Q: A helix-borne tryptophan sits near an acidic loop on this target, a DUF4286 family protein from Chitinophagaceae. What does an antibody Fv need to bind there?

The target sequence is: MLIYNITMQAEWQIHDAWLLWMYETYLPYAMESGCFEKYQLVQLLETDDSEGPTYALQLYAQSKADYNRYLELYLPQIEHQSLEKWEGSLVSFATLMQVVE

The starting design is: VH: EVQLEESGGGLVTPGGSLRLSCAASGYTFSKHNMSWVRQTPEKRLEWVAFISYDGSKKSYPDTVKGRFTISRDDAKNTLYLQMSSLQSEDTAMYYCTRTNPSGFGYWGRGTTLTVSS VL: QAVVTQESALTTSPGETVTLTCRSSTGAVTFGHFANWVQEKPDHLFTGLIGATNKRFAGVPVRFSGSLIGGKAALTITGAQTEDEAIYFCALKYNGHRVFGGGTKLTVL

This is the structural model for those sequences.
């Protein structure tokens, strides 16, 4: 089980609109790809929030193949849409993690 | 086009006070975070103040905390830096910047502060 | 407190590719440092080039690119031009505070 973890910081000015867009657009798109079994969206605590809150979106993939399929076939479209809509008001980066239990 | 113009710099003696201003145009000022960054005579850059778009969040490095206060007047499209207890180490060119989580994108031309006896 | 370190000076020629680097005293530079590159030209003209490691600000020529290389932030100029002669600063973000490097003077001869 792999976790595609996306850390995101959204400016306060866009926060409510961005969170709504995550629930209405980003998350349905990611889950409808069939590459992930579940997700968890969490807010990071004990971080500086002067520019805005920081969230982690964790997308759970069964295999490296599912993760690679998402990156190659699905991720570019939603990243392009996100960049057009939010520009520099949203910054993000990803980390691939292995569940070690 | 984004334009930022700083003013109010000058010569002060140690312990003195001064207020810098930054006039903003070419964008909706009230929707953007702003910062002050200074360049010392040694050409080193130092971030010195941040204010959020609505003024609710302000932050400073320890070197100026308690002595500098950033503020904004959205009706006048103006950013301010109130400086007190000035020391020779505060001598620098002061720039206002429009900032976001990506970094410092738009800069003014700067105003000079000299702290000298 | 974190120290950010850059080459003091580099020389290149028109048409060459040059890479400037930005190192953190705290360890490897990651995307979470949101590296920001700023250009200073004569008469105190500052322009933001790259933010969030690899995102060009509006109007910045495509020859400027940002990346992470070998645990450092990097600014690459592909096909340097004479007008690229400038001082280049990087800034790294540490828990909401940005710390600048000392700047790299790029000479284009």
């Amino acid at each position: 089980m792999l976790i595609y973890n996306i850390t995101m910081q959204a400016e306060w000015q866009i926060h409510d609109a961005w969170l709504l867009w995550m629930y209405e657009t980003y998350l349905p798109y990611a889950m409808e790809s069939g590459c992930f079994e579940k997700y968890q969206l969490v807010q990071l605590l004990e971080t500086d929030d002067s520019e805005g809150p920081t969230y982690a979106l964790q997308l759970y993939a069964q295999s490296k193949a599912d993760y690679n399929r998402y990156l190659e076939l699905y991720l570019p479209q939603i990243e392009h849409q996100s960049l057009e809509k939010w520009e520099g008001s949203l910054v993000s980066f990803a980390t691939l993690m292995q569940v070690v239990e | 086009e984004v334009q930022l113009e700083e003013s109010g710099g000058g010569l002060v003696t140690p312990g003195g006070s001064l207020r810098l201003s930054c006039a903003a145009s070419g964008y909706t000022f009230s929707k953007h975070n702003m910062s002050w960054v200074r360049q010392t005579p040694e050409k080193r850059l130092e971030w010195v103040a941040f204010i959020s778009y609505d003024g609710s969040k302000k932050s400073y490095p320890d070197t100026v905390k308690g002595r500098f206060t950033i503020s904004r007047d959205d009706a006048k499209n103006t950013l301010y830096l109130q400086m007190s207890s000035l020391q020779s180490e505060d001598t620098a060119m002061y720039y206002c910047t429009r900032t976001n989580p990506s970094g410092f994108g738009y800069w003014g031309r700067g105003t000079t502060l000299t702290v000298s006896s | 407190q974190a120290v950010v370190t850059q080459e003091s000076a580099l020389t290149t020629s028109p048409g060459e590719t040059v890479t400037l680097t930005c190192r953190s005293s705290t360890g490897a530079v990651t995307f979470g440092h949101f590296a920001n590159w700023v250009q200073e030209k004569p008469d105190h003209l500052f322009t933001g080039l790259i933010g969030a490691t690899n995102k060009r600000f509006a109007g910045v020529p495509v020859r400027f690119s940002g990346s992470l290389i070998g645990g450092k932030a990097a600014l690459t100029i592909t096909g340097a031009q004479t007008e690229d002669e400038a001082i280049y600063f990087c800034a790294l973000k540490y828990n909401g505070h940005r710390v600048f490097g000392g700047g790299t003077k790029l000479t284009v001869l």

A: Every structure and outcome here is computed, with no measured affinity behind it. Numbering runs sequentially along each chain, not by an antibody scheme. Binder residues carry VH or VL; all others are the target's.

Q: True or false: with VL Lys55Arg and VL Lys93Arg, the Fv no longer binds as well as the starting design.

A: False; it is predicted to bind better, and becomes the running best. In CDR-L2, VL Lys55 has no stable partner, whereas arginine rests against Leu83 and hydrogen-bonds to the backbone of Glu87 and Leu90. VL Arg93 keeps the lysine's bonds to Gln9 and Glu51, and VL Ala52 leaves Val91. The new backbone bonds may explain the gain, but neither swap is tested alone.

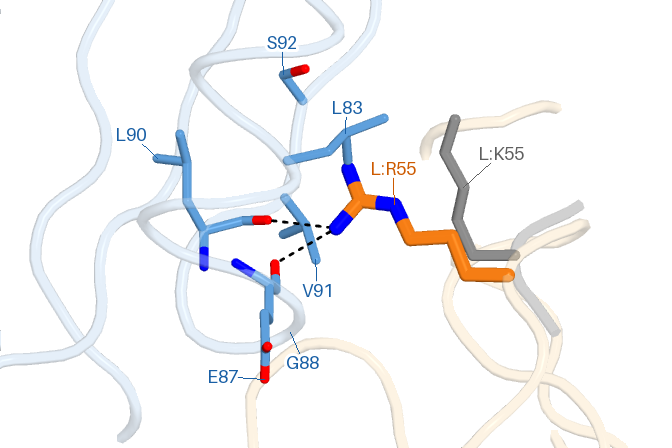
VL Lys55Arg near Leu83, Glu87 and Leu90, with the old side chain gray, the new orange and target residues blue. These views use one predicted model apiece and draw its polar contacts as dashes; the text counts only contacts that most of the models share.

Q: Does the VL Phe31Ile variant bind more tightly than the running best?

A: No, less tightly, by prediction. This CDR-L1 isoleucine meets Phe93, which the original ring only grazes. However, VL Phe34 loses Phe93 and VL Asn95 loses its hydrogen bond to the Asp48 backbone, which probably outweighs the new contact.

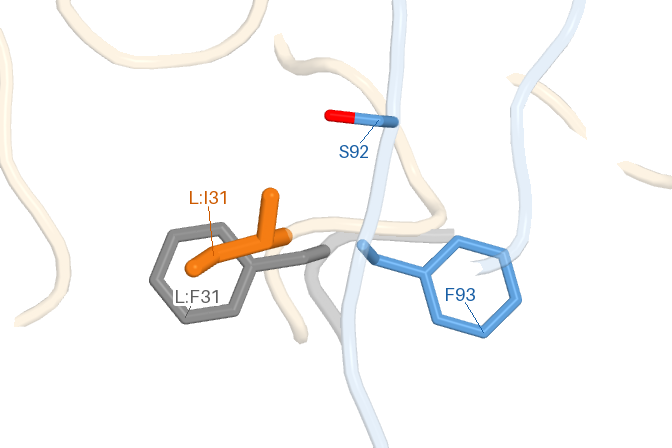
VL Phe31Ile beside Ser92 and Phe93.

Q: Does pairing VH Asn33Ser with VH Tyr53Lys lose or gain affinity?

A: It loses a great deal of predicted affinity. VH Tyr53, in CDR-H2, normally lies against Trp12 and Gln13, while VH Asn33 only brushes Glu11 and Glu51. The variant cannot be placed reliably, so blaming the missing ring is an inference.

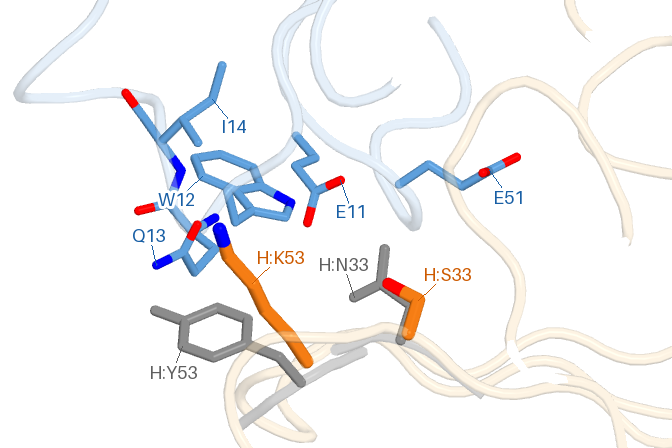
VH Tyr53Lys and VH Asn33Ser overlaid on the earlier pose, near Glu11, Trp12 and Gln13.

Q: After VH Asn100Gln and VH Pro101Tyr, does binding go down?

A: Yes, predicted binding falls steeply. In CDR-H3, VH Asn100 touches Gly88 and VH Pro101 nestles among Glu11, Ser89 and Val91. Larger side chains may spoil that fit, though their positions are uncertain.

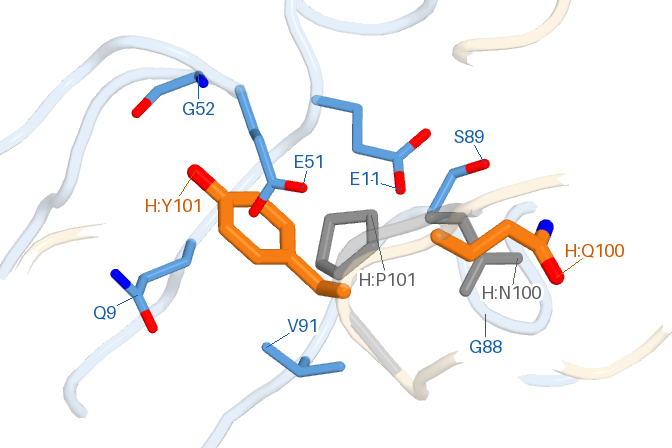
VH Pro101Tyr and VH Asn100Gln near Glu11, Gly88, Ser89 and Val91.

Q: Is VH Tyr53Leu worth pursuing?

A: No, it is predicted to bind far worse, with no dependable pose. Leucine is hydrophobic too, which suggests that Trp12 and Gln13 need something more, perhaps tyrosine's broad, flat ring.

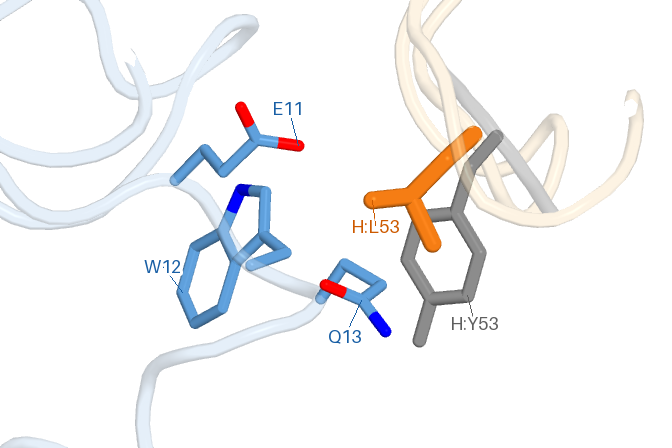
VH Tyr53Leu overlaid on the earlier pose, near Trp12 and Gln13.

Q: Should VH Phe50Ile with VL Gly32Ala bind worse than the running best?

A: No, it is expected to bind better, and both swaps carry forward. VH Ile50 keeps the ring's contact with Glu51 but gives up Ser50, while the added methyl of VL Ala32 firms up a glancing contact with Phe93. VH Asn33 gains a hydrogen bond to Glu11, VH Ser59 gains one to Asp48, and VH Lys57 settles against Asp49. Less bulk may let the acidic loop sit closer, though either swap could be responsible.

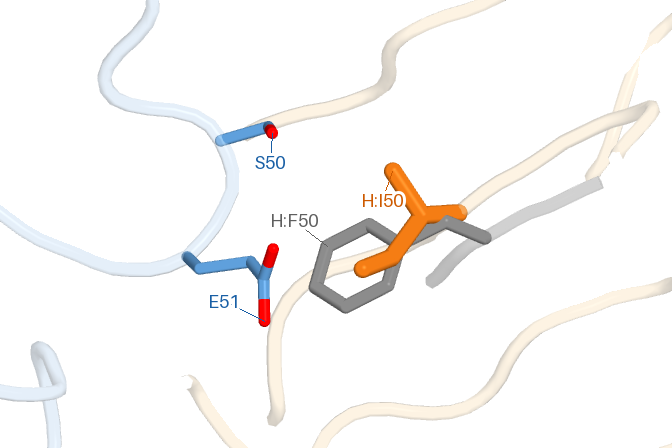
VH Phe50Ile beside Ser50 and Glu51.

Q: True or false: with VH Ile50Arg and VL Arg98His, binding falls short of the running best.

A: True, far short in the prediction. VH Arg50 adds salt bridges to Asp48 and Glu51 and a hydrogen bond to Ser50. Yet VL His98 loses the arginine's bridge to Glu51, and VH Asn33 loses Glu11. Where a positive charge sits seems to matter.

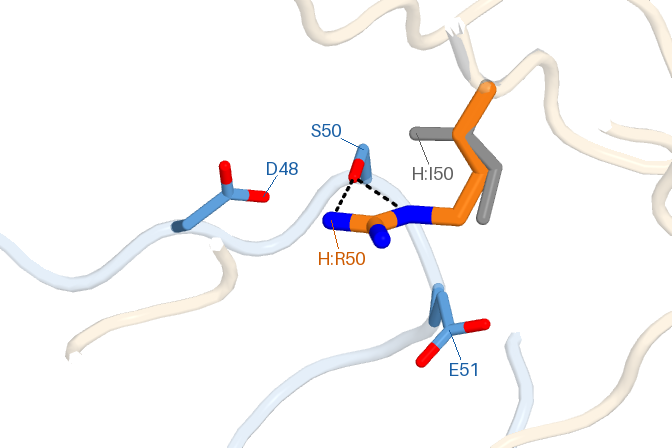
VH Ile50Arg with Asp48, Ser50 and Glu51.

Q: Does VL Phe34Ile bind more tightly?

A: No, about as tightly in the model, so the running best stays. The ring spans Val91, Ser92 and Phe93, whereas isoleucine reaches only Val91. The wider coverage apparently adds little.

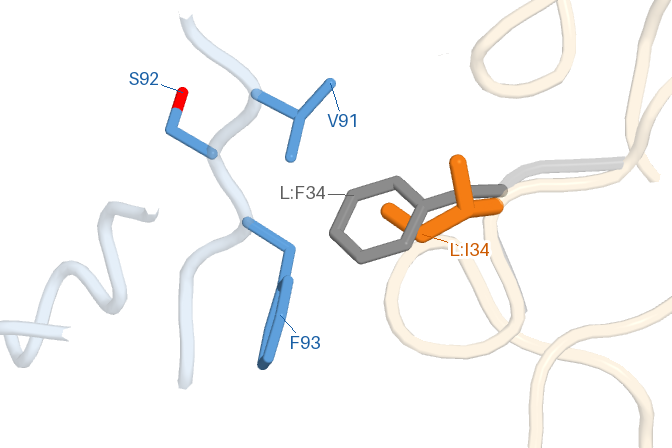
VL Phe34Ile beside Val91, Ser92 and Phe93.

Q: Do VH Ile50Glu and VH Ser59Thr lose or gain affinity?

A: They lose heavily, by prediction, and the pose is uncertain. Glutamate next to Glu51 would plausibly be repelled, and threonine may disturb the bond from VH Ser59 to Asp48.

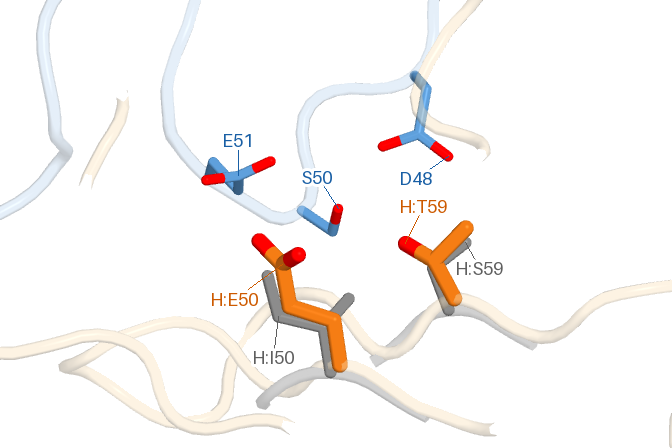
VH Ile50Glu and VH Ser59Thr overlaid on the earlier pose, near Asp48 and Glu51.

Q: After VH Tyr53Ile, does binding drop?

A: Yes, computed binding drops sharply, and no convincing complex emerges. Isoleucine, like leucine, cannot stand in for tyrosine against Trp12 and Gln13, which strengthens the case for a ring.

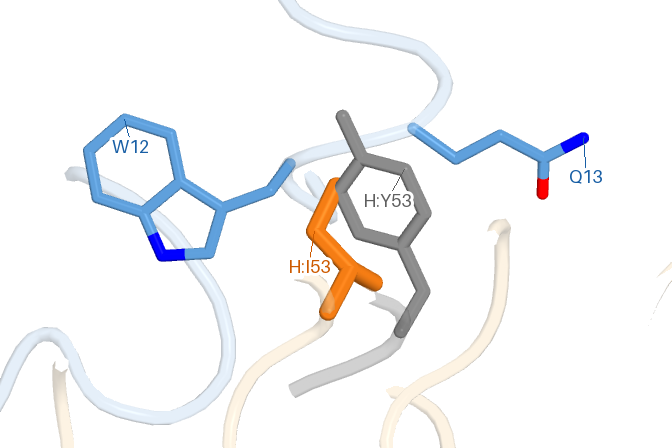
VH Tyr53Ile beside Trp12 and Gln13.

Q: Is VH Ser59Tyr with VL Arg93Val worth pursuing?

A: No, it is predicted to bind far worse. Valine cannot reproduce the hydrogen bond to Gln9 or the salt bridge to Glu51, and tyrosine may crowd Asp48, the serine's partner. Without a trustworthy pose, both explanations are tentative.

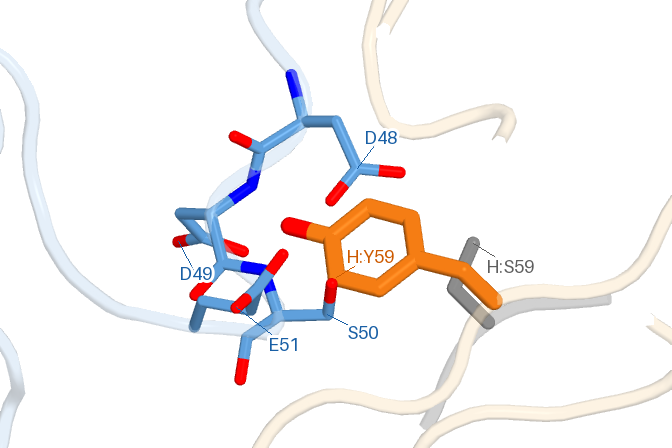
VH Ser59Tyr overlaid on the earlier pose, near Asp48 and Asp49.

Q: Should VH Lys57Ile with VH Asn100Ser bind worse?

A: Yes, far worse in the prediction, with its placement unresolved. VH Lys57 lies along Trp12, Asp49 and Ser50 and pairs its charge with Asp49. Isoleucine has no charge to offer, and the shorter serine may miss Gly88.

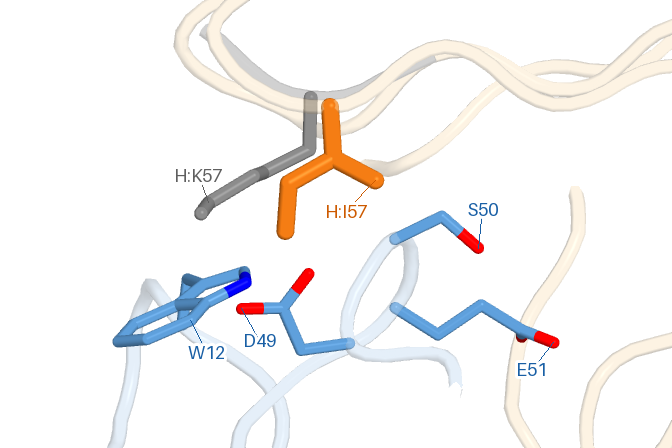
VH Lys57Ile overlaid on the earlier pose, near Trp12, Asp49 and Ser50.

Q: True or false: with VH Tyr53Arg and VL Asn95Phe, the Fv no longer binds as well.

A: True, it is modelled as binding much less well. The swaps remove both the ring against Trp12 and the amide that bonds to the Asp48 backbone. Either loss could matter, and the new contacts are unclear.

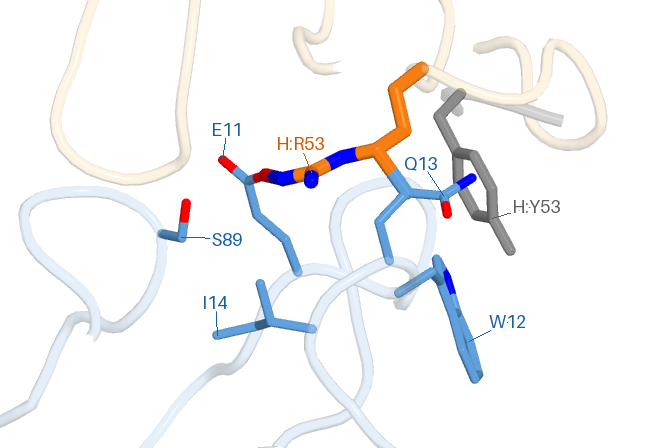
VH Tyr53Arg near Glu11, Trp12 and Gln13.

Q: Does VH Pro101Tyr with VL Ala32Val bind more tightly?

A: No, far less tightly, by prediction. VL Val32 still meets Phe93, and the tyrosine reaches Gln9, Ala10 and Glu51, with hydrogen bonds to Glu11 and Gly52. Other VL contacts also appear. But VH Asn33 loses Glu11, VH Ile50 leaves Glu51, and VH Lys57 loosens against Asp49, suggesting that added bulk unsettles the existing fit.

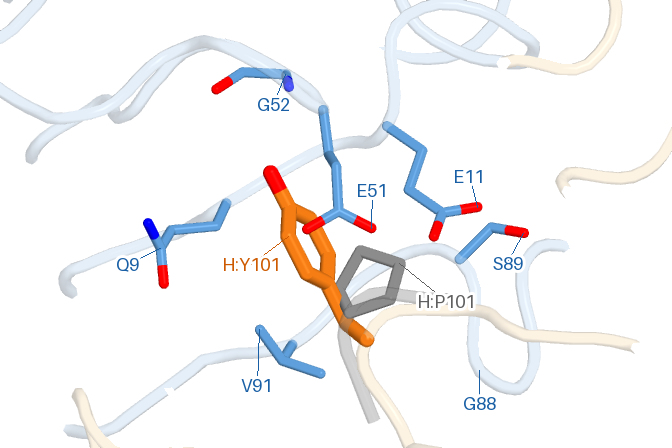
VH Pro101Tyr among Gln9, Glu11, Glu51 and Val91.

Q: Do VL Ala32Gly and VL Arg55Lys lose or gain affinity?

A: They lose predicted affinity. Glycine only skims Phe93, and lysine keeps Leu83 but drops the backbone bonds to Glu87 and Leu90. VH Asn33 also loses Glu11. This supports keeping the alanine and arginine, without separating their effects.

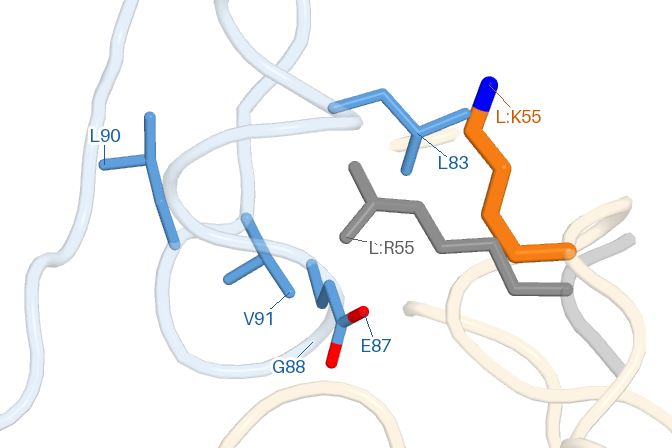
VL Arg55Lys near Leu83, Glu87 and Leu90.

Q: After VL Gly96Tyr, does binding go down?

A: No, predicted binding goes up, and the swap is kept. This CDR-L3 glycine hardly reaches Asp48, while tyrosine fits against Gln9, Thr47 and Asp48 and hydrogen-bonds to Thr54. Filling that space apparently outweighs the loss of the salt bridge from VL Arg93 to Glu51.

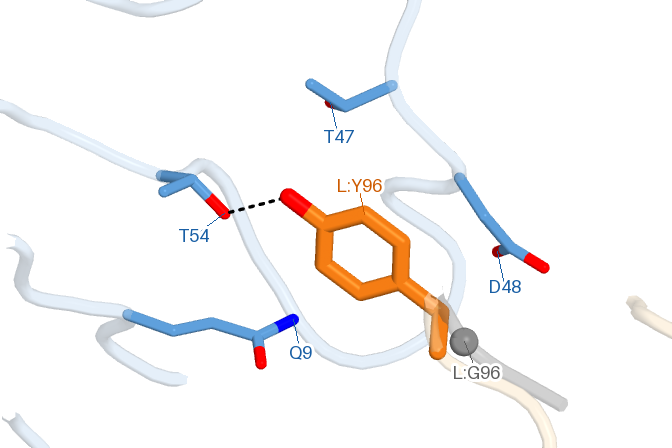
VL Gly96Tyr with Gln9, Thr47, Asp48 and Thr54.

Q: Which design is best overall?

A: The one combining VH Phe50Ile, VL Gly32Ala, VL Lys55Arg, VL Lys93Arg and VL Gly96Tyr. It is predicted to bind far better than the start, with a confidently modelled interface.

Its sequence is: VH: EVQLEESGGGLVTPGGSLRLSCAASGYTFSKHNMSWVRQTPEKRLEWVAIISYDGSKKSYPDTVKGRFTISRDDAKNTLYLQMSSLQSEDTAMYYCTRTNPSGFGYWGRGTTLTVSS VL: QAVVTQESALTTSPGETVTLTCRSSTGAVTFAHFANWVQEKPDHLFTGLIGATNRRFAGVPVRFSGSLIGGKAALTITGAQTEDEAIYFCALRYNYHRVFGGGTKLTVL

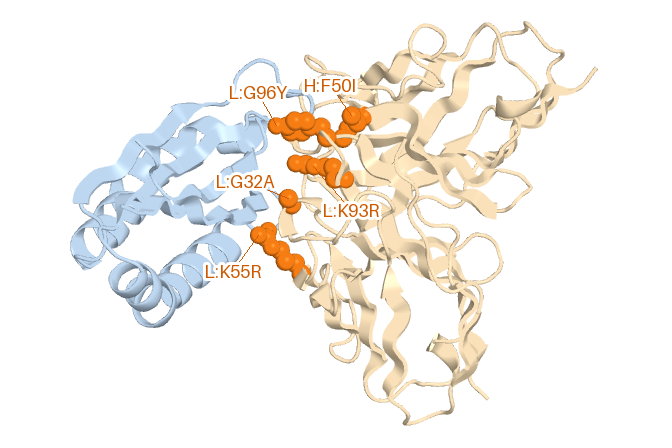
The final complex, with the target pale blue, the binder pale orange and side chains that differ from the start as orange spheres.

Q: What does this target want from a binder?

A: The predictions most clearly favor two tyrosines: VH Tyr53 against Trp12 and Gln13, and VL Tyr96 reaching Thr47 and Thr54. On the less direct evidence of paired swaps, they favor positive charges at VH Lys57 and VL Arg98 for Asp49 and Glu51, and hydrogen-bond donors at VL Arg55, VL Arg93, VH Asn33 and VH Ser59. Compact nonpolar residues suit VH Ile50, VH Pro101 and VL Ala32, while VL Phe34 tolerates isoleucine.

They argue against aliphatic replacements for VH Tyr53, isoleucine at VL Phe31, an acid facing the acidic loop, and bulk at VH Pro101. New contacts are best judged against the ones they displace.